# Nanobody changes at a thioredoxin interface

The target is thioredoxin from an unclassified Coraliomargarita: MKNIHHIQSASELDTIIQHSTQPVVVDYWAPWCGPCKALNPILESAADELGDEAIIAKVNIDEHPQLARKNDVGSIPTLFYFNKGRIRHRSTGITDRSGIVTRVRSYATASEPQAV

The starting nanobody, numbered sequentially along its chain, is: QVQLQESGGGLVQAGGSLRLSCAASGSISSISLMGWYRQAPGKQRELLASITSSGKPIYADSVKDRFTISRDNAKNTVYLQINSLKPEDTAVYYCNSRGLGPRGRLIDYWGQGTQVTVSS

Modelled complex:
Amino acid sequence: MKNIHHIQSASELDTIIQHSTQPVVVDYWAPWCGPCKALNPILESAADELGDEAIIAKVNIDEHPQLARKNDVGSIPTLFYFNKGRIRHRSTGITDRSGIVTRVRSYATASEPQAV
Amino acid sequence: QVQLQESGGGLVQAGGSLRLSCAASGSISSISLMGWYRQAPGKQRELLASITSSGKPIYADSVKDRFTISRDNAKNTVYLQINSLKPEDTAVYYCNSRGLGPRGRLIDYWGQGTQVTVSS
């Protein structure tokens, strides 16, 4: 099973973003969106490569129309990259697997606090 | 362009029922989400229900036991059955659909609305 979460509520998404120890990639999509459907296999391939290095959260805007509006999603597909609850990058449109993986790994290497 | 036409509103006594209809026409080939909103005077427009292209209904908590959304894809029409109506359900009811514009921009389409008035 890939580390892909199909979001069922706004609170589930917030919990994942705020409390995950690894980067979170949030995909806003819709089933009637051709480019979103083209992104799906790319995103699954990235998730397979990343394994536990990242959490992928998919938000179907048909099922969560107000969540997309709350986060200023005006275009789809849109990917948000979070690390430790902070947004690091946002992109719209199709990207390839290596672009996703490289960004996730770049954000994951942000220095951890050293033990005092 | 997508055009939405609501019908089925009117005056109804408390406890009654209405069935609202929304017919979609125009450039509808890529539209899969349709929904119903309402707006009472002086209040914000609120989502009541939506239905996905696969037929999955989604309801606001305030209406989920009283309202039923359905769609007929052959007619490009979505319906809202509204039961056990209360005076506080009085509002203009709007049909909504979402389309995809240039570069993946989300575009909302709205009907002109149909008035529902619930008397005590």

All structures and binding effects here, however plausible, are computed predictions rather than measurements.

## CDR3 and CDR1 at the target's loops

Binder R105, in CDR3, only grazes target G74 and S75. What does R105N do?

Prediction: The modelled interaction gets weaker, and the variant finds no reliable pose. Such faint contacts do not explain the loss.

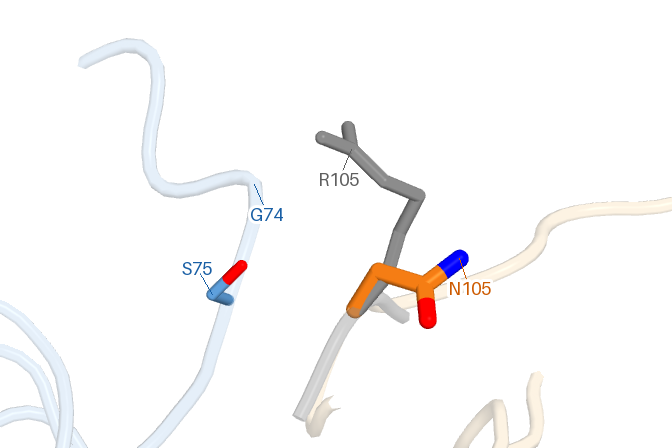
R105N near target G74 and S75, with the old side chain gray, the new one orange and target residues blue. These views use one predicted model apiece and draw its polar contacts as dashes; the text counts only contacts that most of the models share.

Binder S32, in CDR1, hydrogen-bonds to target W32 and D62 and rests against that tryptophan. How does S32N fare?

Prediction: The modelled interaction gets stronger, and S32N is carried forward. Asparagine still touches target W32, but the hydrogen bonds disappear, as does binder R98's contact with the ring. The contacts leave the gain unexplained.

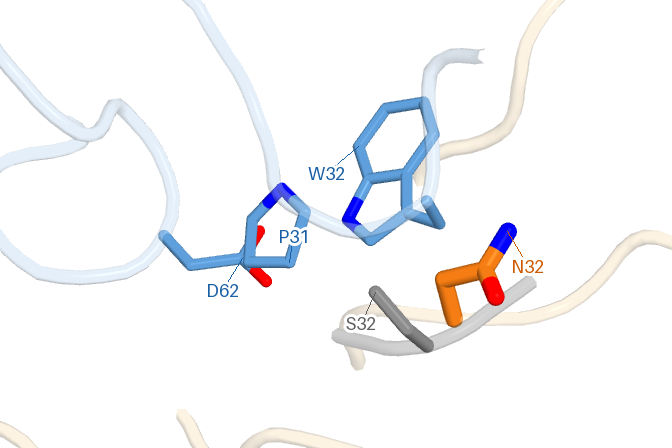
S32N with target P31, W32 and D62.

Binder N32 now lies against target W32. What follows from N32D?

Prediction: The modelled interaction becomes much weaker, with no dependable pose. Aspartate resembles asparagine in shape, so the likely problem is its negative charge near target D62.

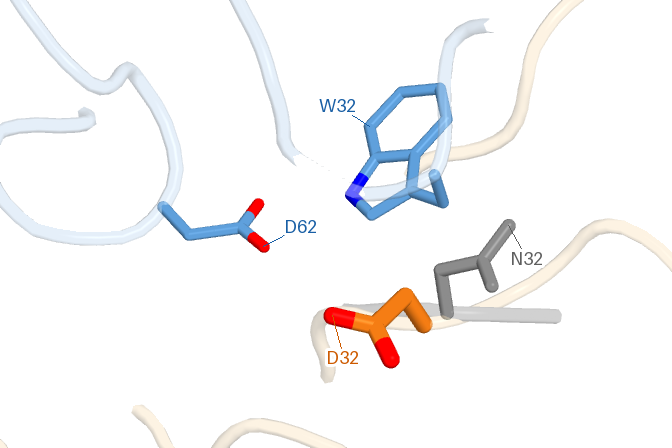
N32D with target W32 and D62.

## CDR2 and the CDR3 backbone

Binder I58, in CDR2, leans on target E63. Does I58Y alter the picture?

Prediction: The modelled interaction is about unchanged, so I58 stays. Tyrosine makes no lasting contact. Binder L33 and T52 leave target D62 and binder L47 leaves target Q66, while binder R98 regains target W32. The contact at position 58 seems dispensable.

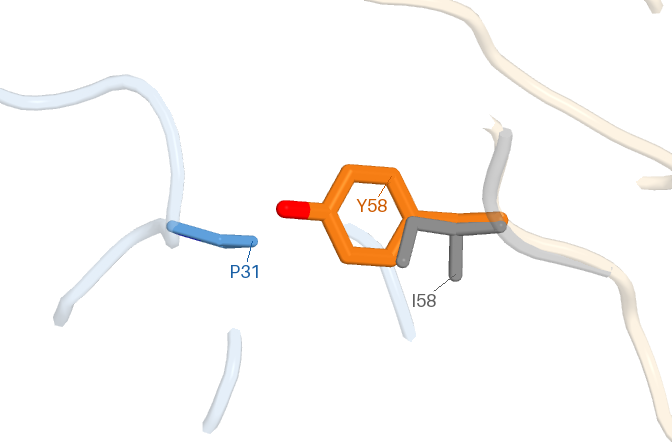
I58Y with target P31, the old binder overlaid on the new pose.

Binder G104, in CDR3, forms a backbone-to-backbone hydrogen bond with target I76. What happens with G104V?

Prediction: A much weaker modelled interaction results, and no pose is convincing. Valine branches right beside the backbone, which may hinder the conformation this bond needs.

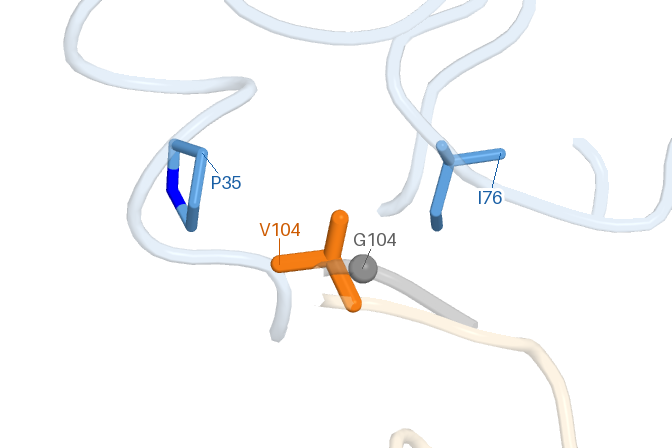
G104V with target P35 and I76.

Binder S50, in CDR2, brushes target D62 and P65. What is the effect of S50T?

Prediction: The modelled interaction holds about level, and serine is retained. Threonine brushes the same residues, so its extra methyl apparently finds little to touch.

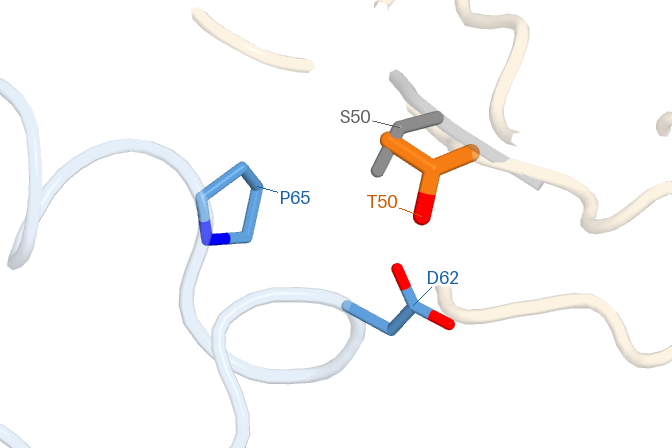
S50T with target D62 and P65.

Binder L106, in CDR3, nestles against target I61, G74 and I76, with a backbone hydrogen bond to G74. How does L106F compare?

Prediction: The modelled interaction weakens, and the variant has no trustworthy pose. Phenylalanine is also hydrophobic, but its rigid ring may fit this patch poorly.

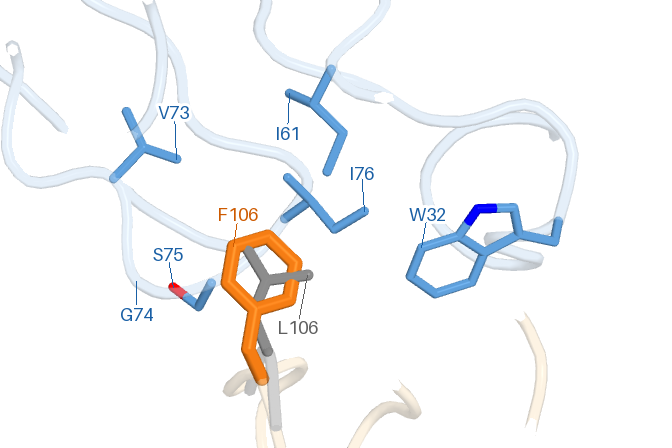
L106F with target W32, I61, V73, G74, S75 and I76.

Binder S54, in CDR2, has no persistent contact with the target. What does S54K bring?

Prediction: The modelled interaction strengthens, and S54K joins S32N in the best design so far. Lysine makes no persistent contact either. Longer-range attraction to the acidic target D62 and E63 is possible, but the contacts offer no explanation.

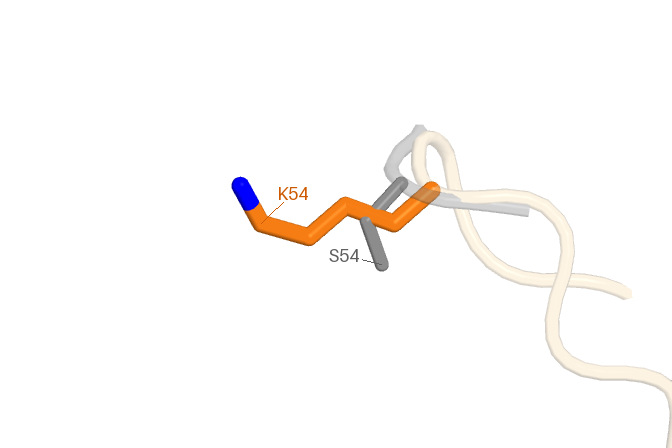
S54K, with no target residue close enough to be drawn.

## Around target W32, I76 and R69

Binder N32 sits against the ring of target W32. What comes of N32M?

Prediction: The modelled interaction gets far weaker, although methionine still touches the ring. Contact alone is evidently not enough, and a short polar side chain may suit this spot better.

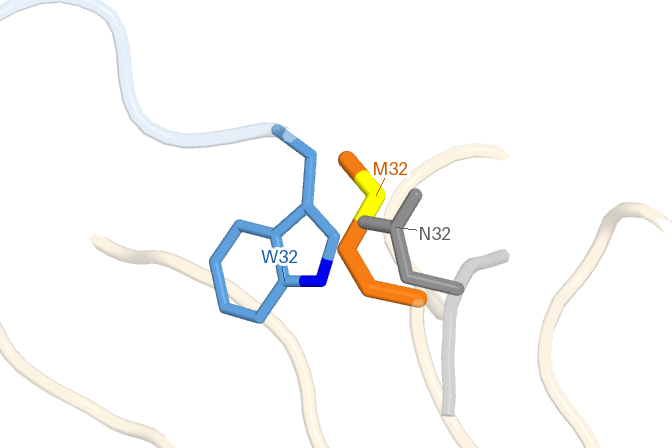
N32M with target W32.

Binder G104 pairs its backbone with that of target I76. What does G104Y do?

Prediction: The modelled interaction is weaker. The backbone bond survives, and tyrosine reaches target P35, T92 and G93. Binder R98 gains target W32 and binder L100 gains target P35. However, binder Y37 loses its hydrogen bond to target R69, binder R98 moves away from R69, and binder L47 leaves target Q66. Accommodating the ring may pull the binder off the target's helix.

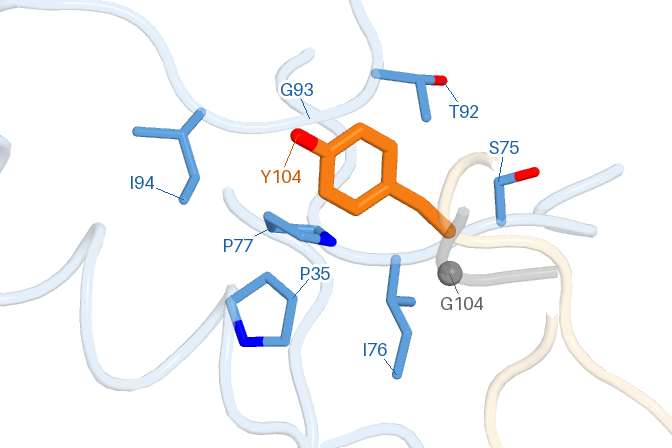
G104Y with target P35, S75, I76, P77, T92, G93 and I94.

Binder R98, in CDR3, lies against target R69, placing positive charges close together. How does R98N turn out?

Prediction: The modelled interaction weakens sharply, leaving no reliable pose. Any relief from repulsion seems outweighed by losing the long side chain, which may support both the interface and the CDR3 loop.

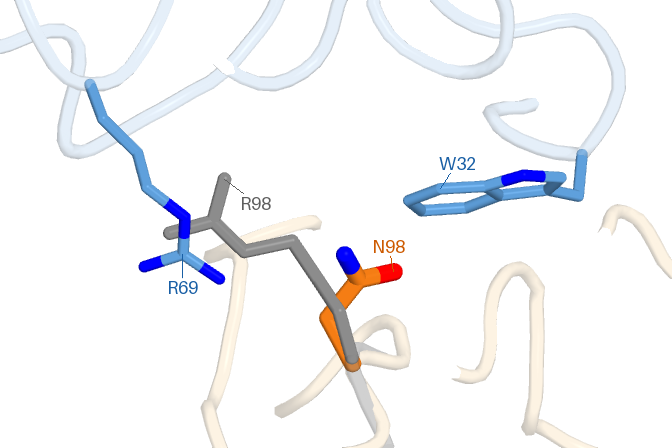
R98N with target W32 and R69, the variant overlaid on the earlier design's pose.

Binder N32 contacts target W32. What if it becomes aromatic, through N32Y?

Prediction: The change weakens the modelled interaction. Tyrosine touches target W32 and I61, binder I58 gains target P65, and binder R98 hydrogen-bonds to the backbone of target V73. Meanwhile, binder L100 loses target C33 and I76, and binder T52 loses target D62. The larger ring probably displaces useful packing nearby.

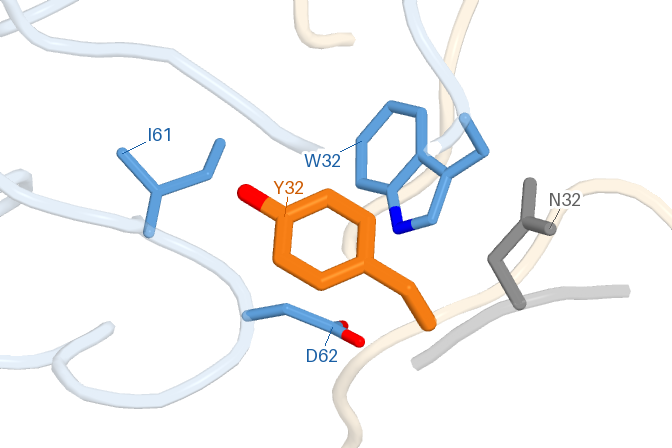
N32Y with target W32, I61 and D62.

In the best design so far, binder L106 touches target W32, I61, V73, G74 and I76 and bonds to the G74 backbone. What follows from L106V?

Prediction: The modelled interaction gets weaker. Valine keeps the backbone bond and packs only against target W32 and I76, and the pose shifts. Binder L33 and R98 gain target W32, and R98 forms a salt bridge with target D62. Binder Y37 loses its hydrogen bond to target R69, while binder L47 and T52 leave target Q66 and D62, respectively. Valine seems too short for a patch that leucine fills.

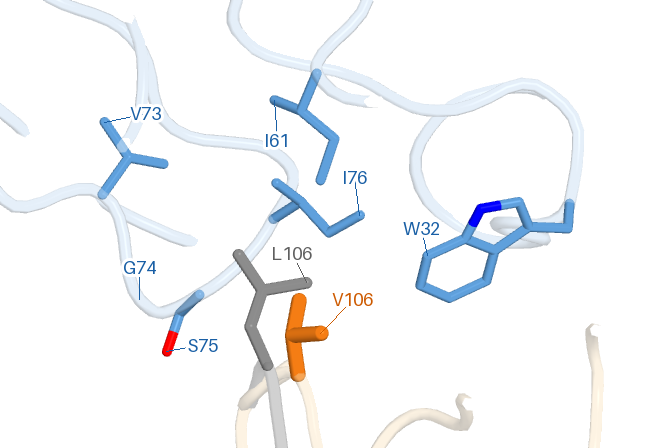
L106V with target W32, I61, V73, G74, S75 and I76.

Binder N32 presents its amide to target W32. How does N32I fare?

Prediction: The modelled interaction becomes far weaker, with no credible pose. Together with methionine and tyrosine, this suggests that larger, more hydrophobic residues suit the position poorly.

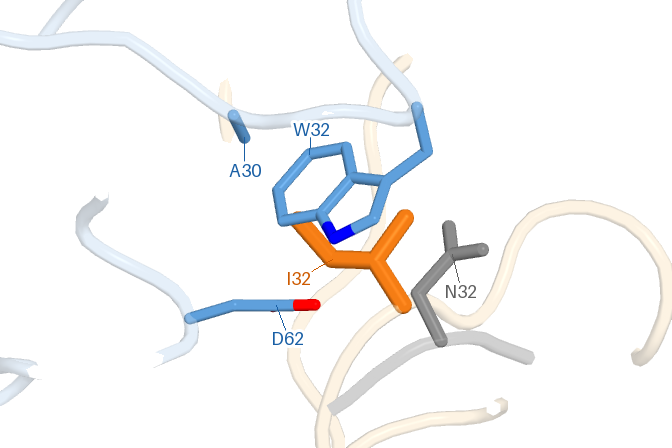
N32I with target A30, W32 and D62, the variant overlaid on the earlier design's pose.

Binder G104 holds target I76 through its backbone. What is the result of G104A?

Prediction: The modelled interaction stays much the same, and glycine remains. Alanine preserves the bond. A methyl group apparently fits, whereas valine's branching and tyrosine's bulk carry a cost.

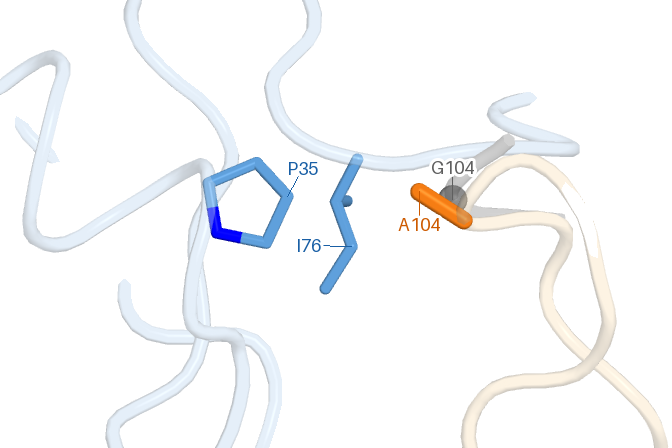
G104A with target P35 and I76.

## Beside target S75 and D62

Binder R105 still only skims target G74 and S75. What does R105N do with S32N and S54K present?

Prediction: Again the modelled interaction weakens. This time there is a pose, with asparagine skimming the same residues, so the contacts do not reveal the cause.

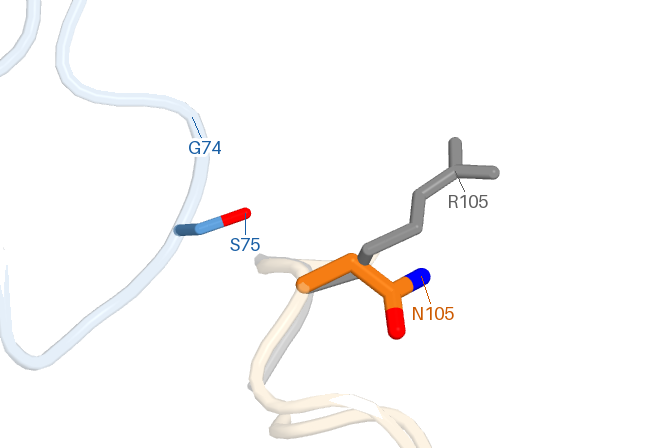
R105N with target G74 and S75.

Binder L33, in CDR1, rests on target P65 in the best design so far. What happens with L33I?

Prediction: The modelled interaction gets much stronger, and L33I is carried forward. Isoleucine lies against target W32 and D62 instead. Binder Y37 now packs against target R69, and binder T52 takes up target E63 as binder I58 lets go. Moving the branch closer to the backbone probably gives a snugger fit beside the tryptophan.

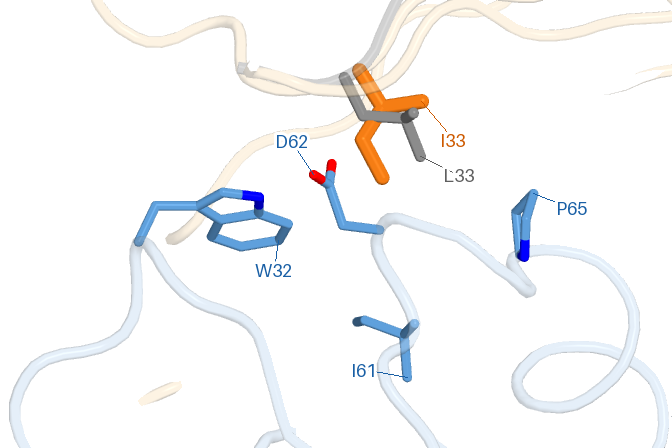
L33I with target W32, I61, D62 and P65.

Binder R105 remains in slight contact with target G74 and S75. What does R105V do?

Prediction: The modelled interaction is essentially unchanged, so arginine stays. Valine makes the same slight contacts, suggesting that positive charge is not required. Valine and arginine may both support an extended backbone better than asparagine does.

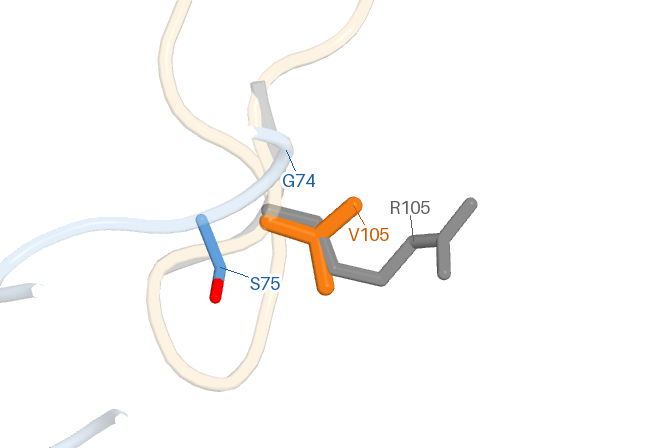
R105V with target G74 and S75.

## What this target wants

The best design overall carries S32N, L33I and S54K. Its modelled interaction is much stronger than that of the start, and its interface is predicted with confidence.

Its sequence is: QVQLQESGGGLVQAGGSLRLSCAASGSISSINIMGWYRQAPGKQRELLASITSKGKPIYADSVKDRFTISRDNAKNTVYLQINSLKPEDTAVYYCNSRGLGPRGRLIDYWGQGTQVTVSS

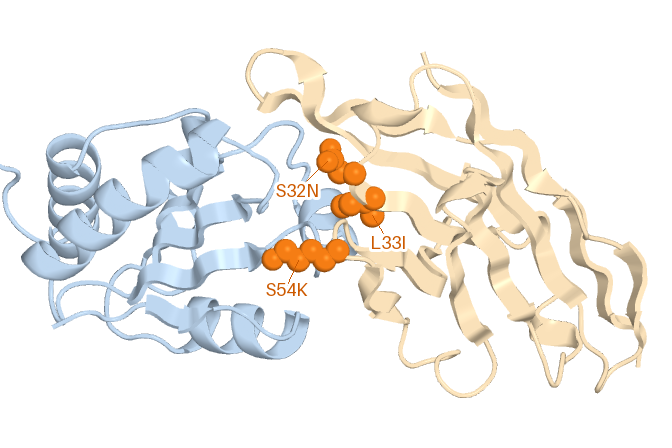
The final complex, with the target pale blue, the binder pale orange and side chains that differ from the start as orange spheres.

Around target W32, the predictions favor closely fitted side chains. Binder position 32 does best with neutral, polar asparagine; avoid aspartate, methionine, isoleucine and tyrosine there. Position 33 favors isoleucine over leucine. Binder L100, never varied, adds hydrophobic contact with target W32, C33 and I76.

Along target G74 to I76, they favor backbone pairing through binder positions 104 and 106. Keep 104 small, as glycine or alanine, and keep leucine at 106, where both phenylalanine and valine weaken the modelled interaction. Position 105 accepts arginine or valine, but asparagine is disfavored.

At the target's helix, R69 meets a salt bridge from binder D108, hydrogen bonds from binder Y37 and N96, and packing from binder W110 and R98. Only R98 was varied among these, and the predictions favor keeping it despite the like charge.

In CDR2, binder T52 and S53 engage target D62, while positions 50 and 58 tolerate the changes tried. Lysine at 54 is favored even without direct contact. Overall, the predictions favor preserving the fit at target W32, I76 and R69 together over adding bulk to reach new residues.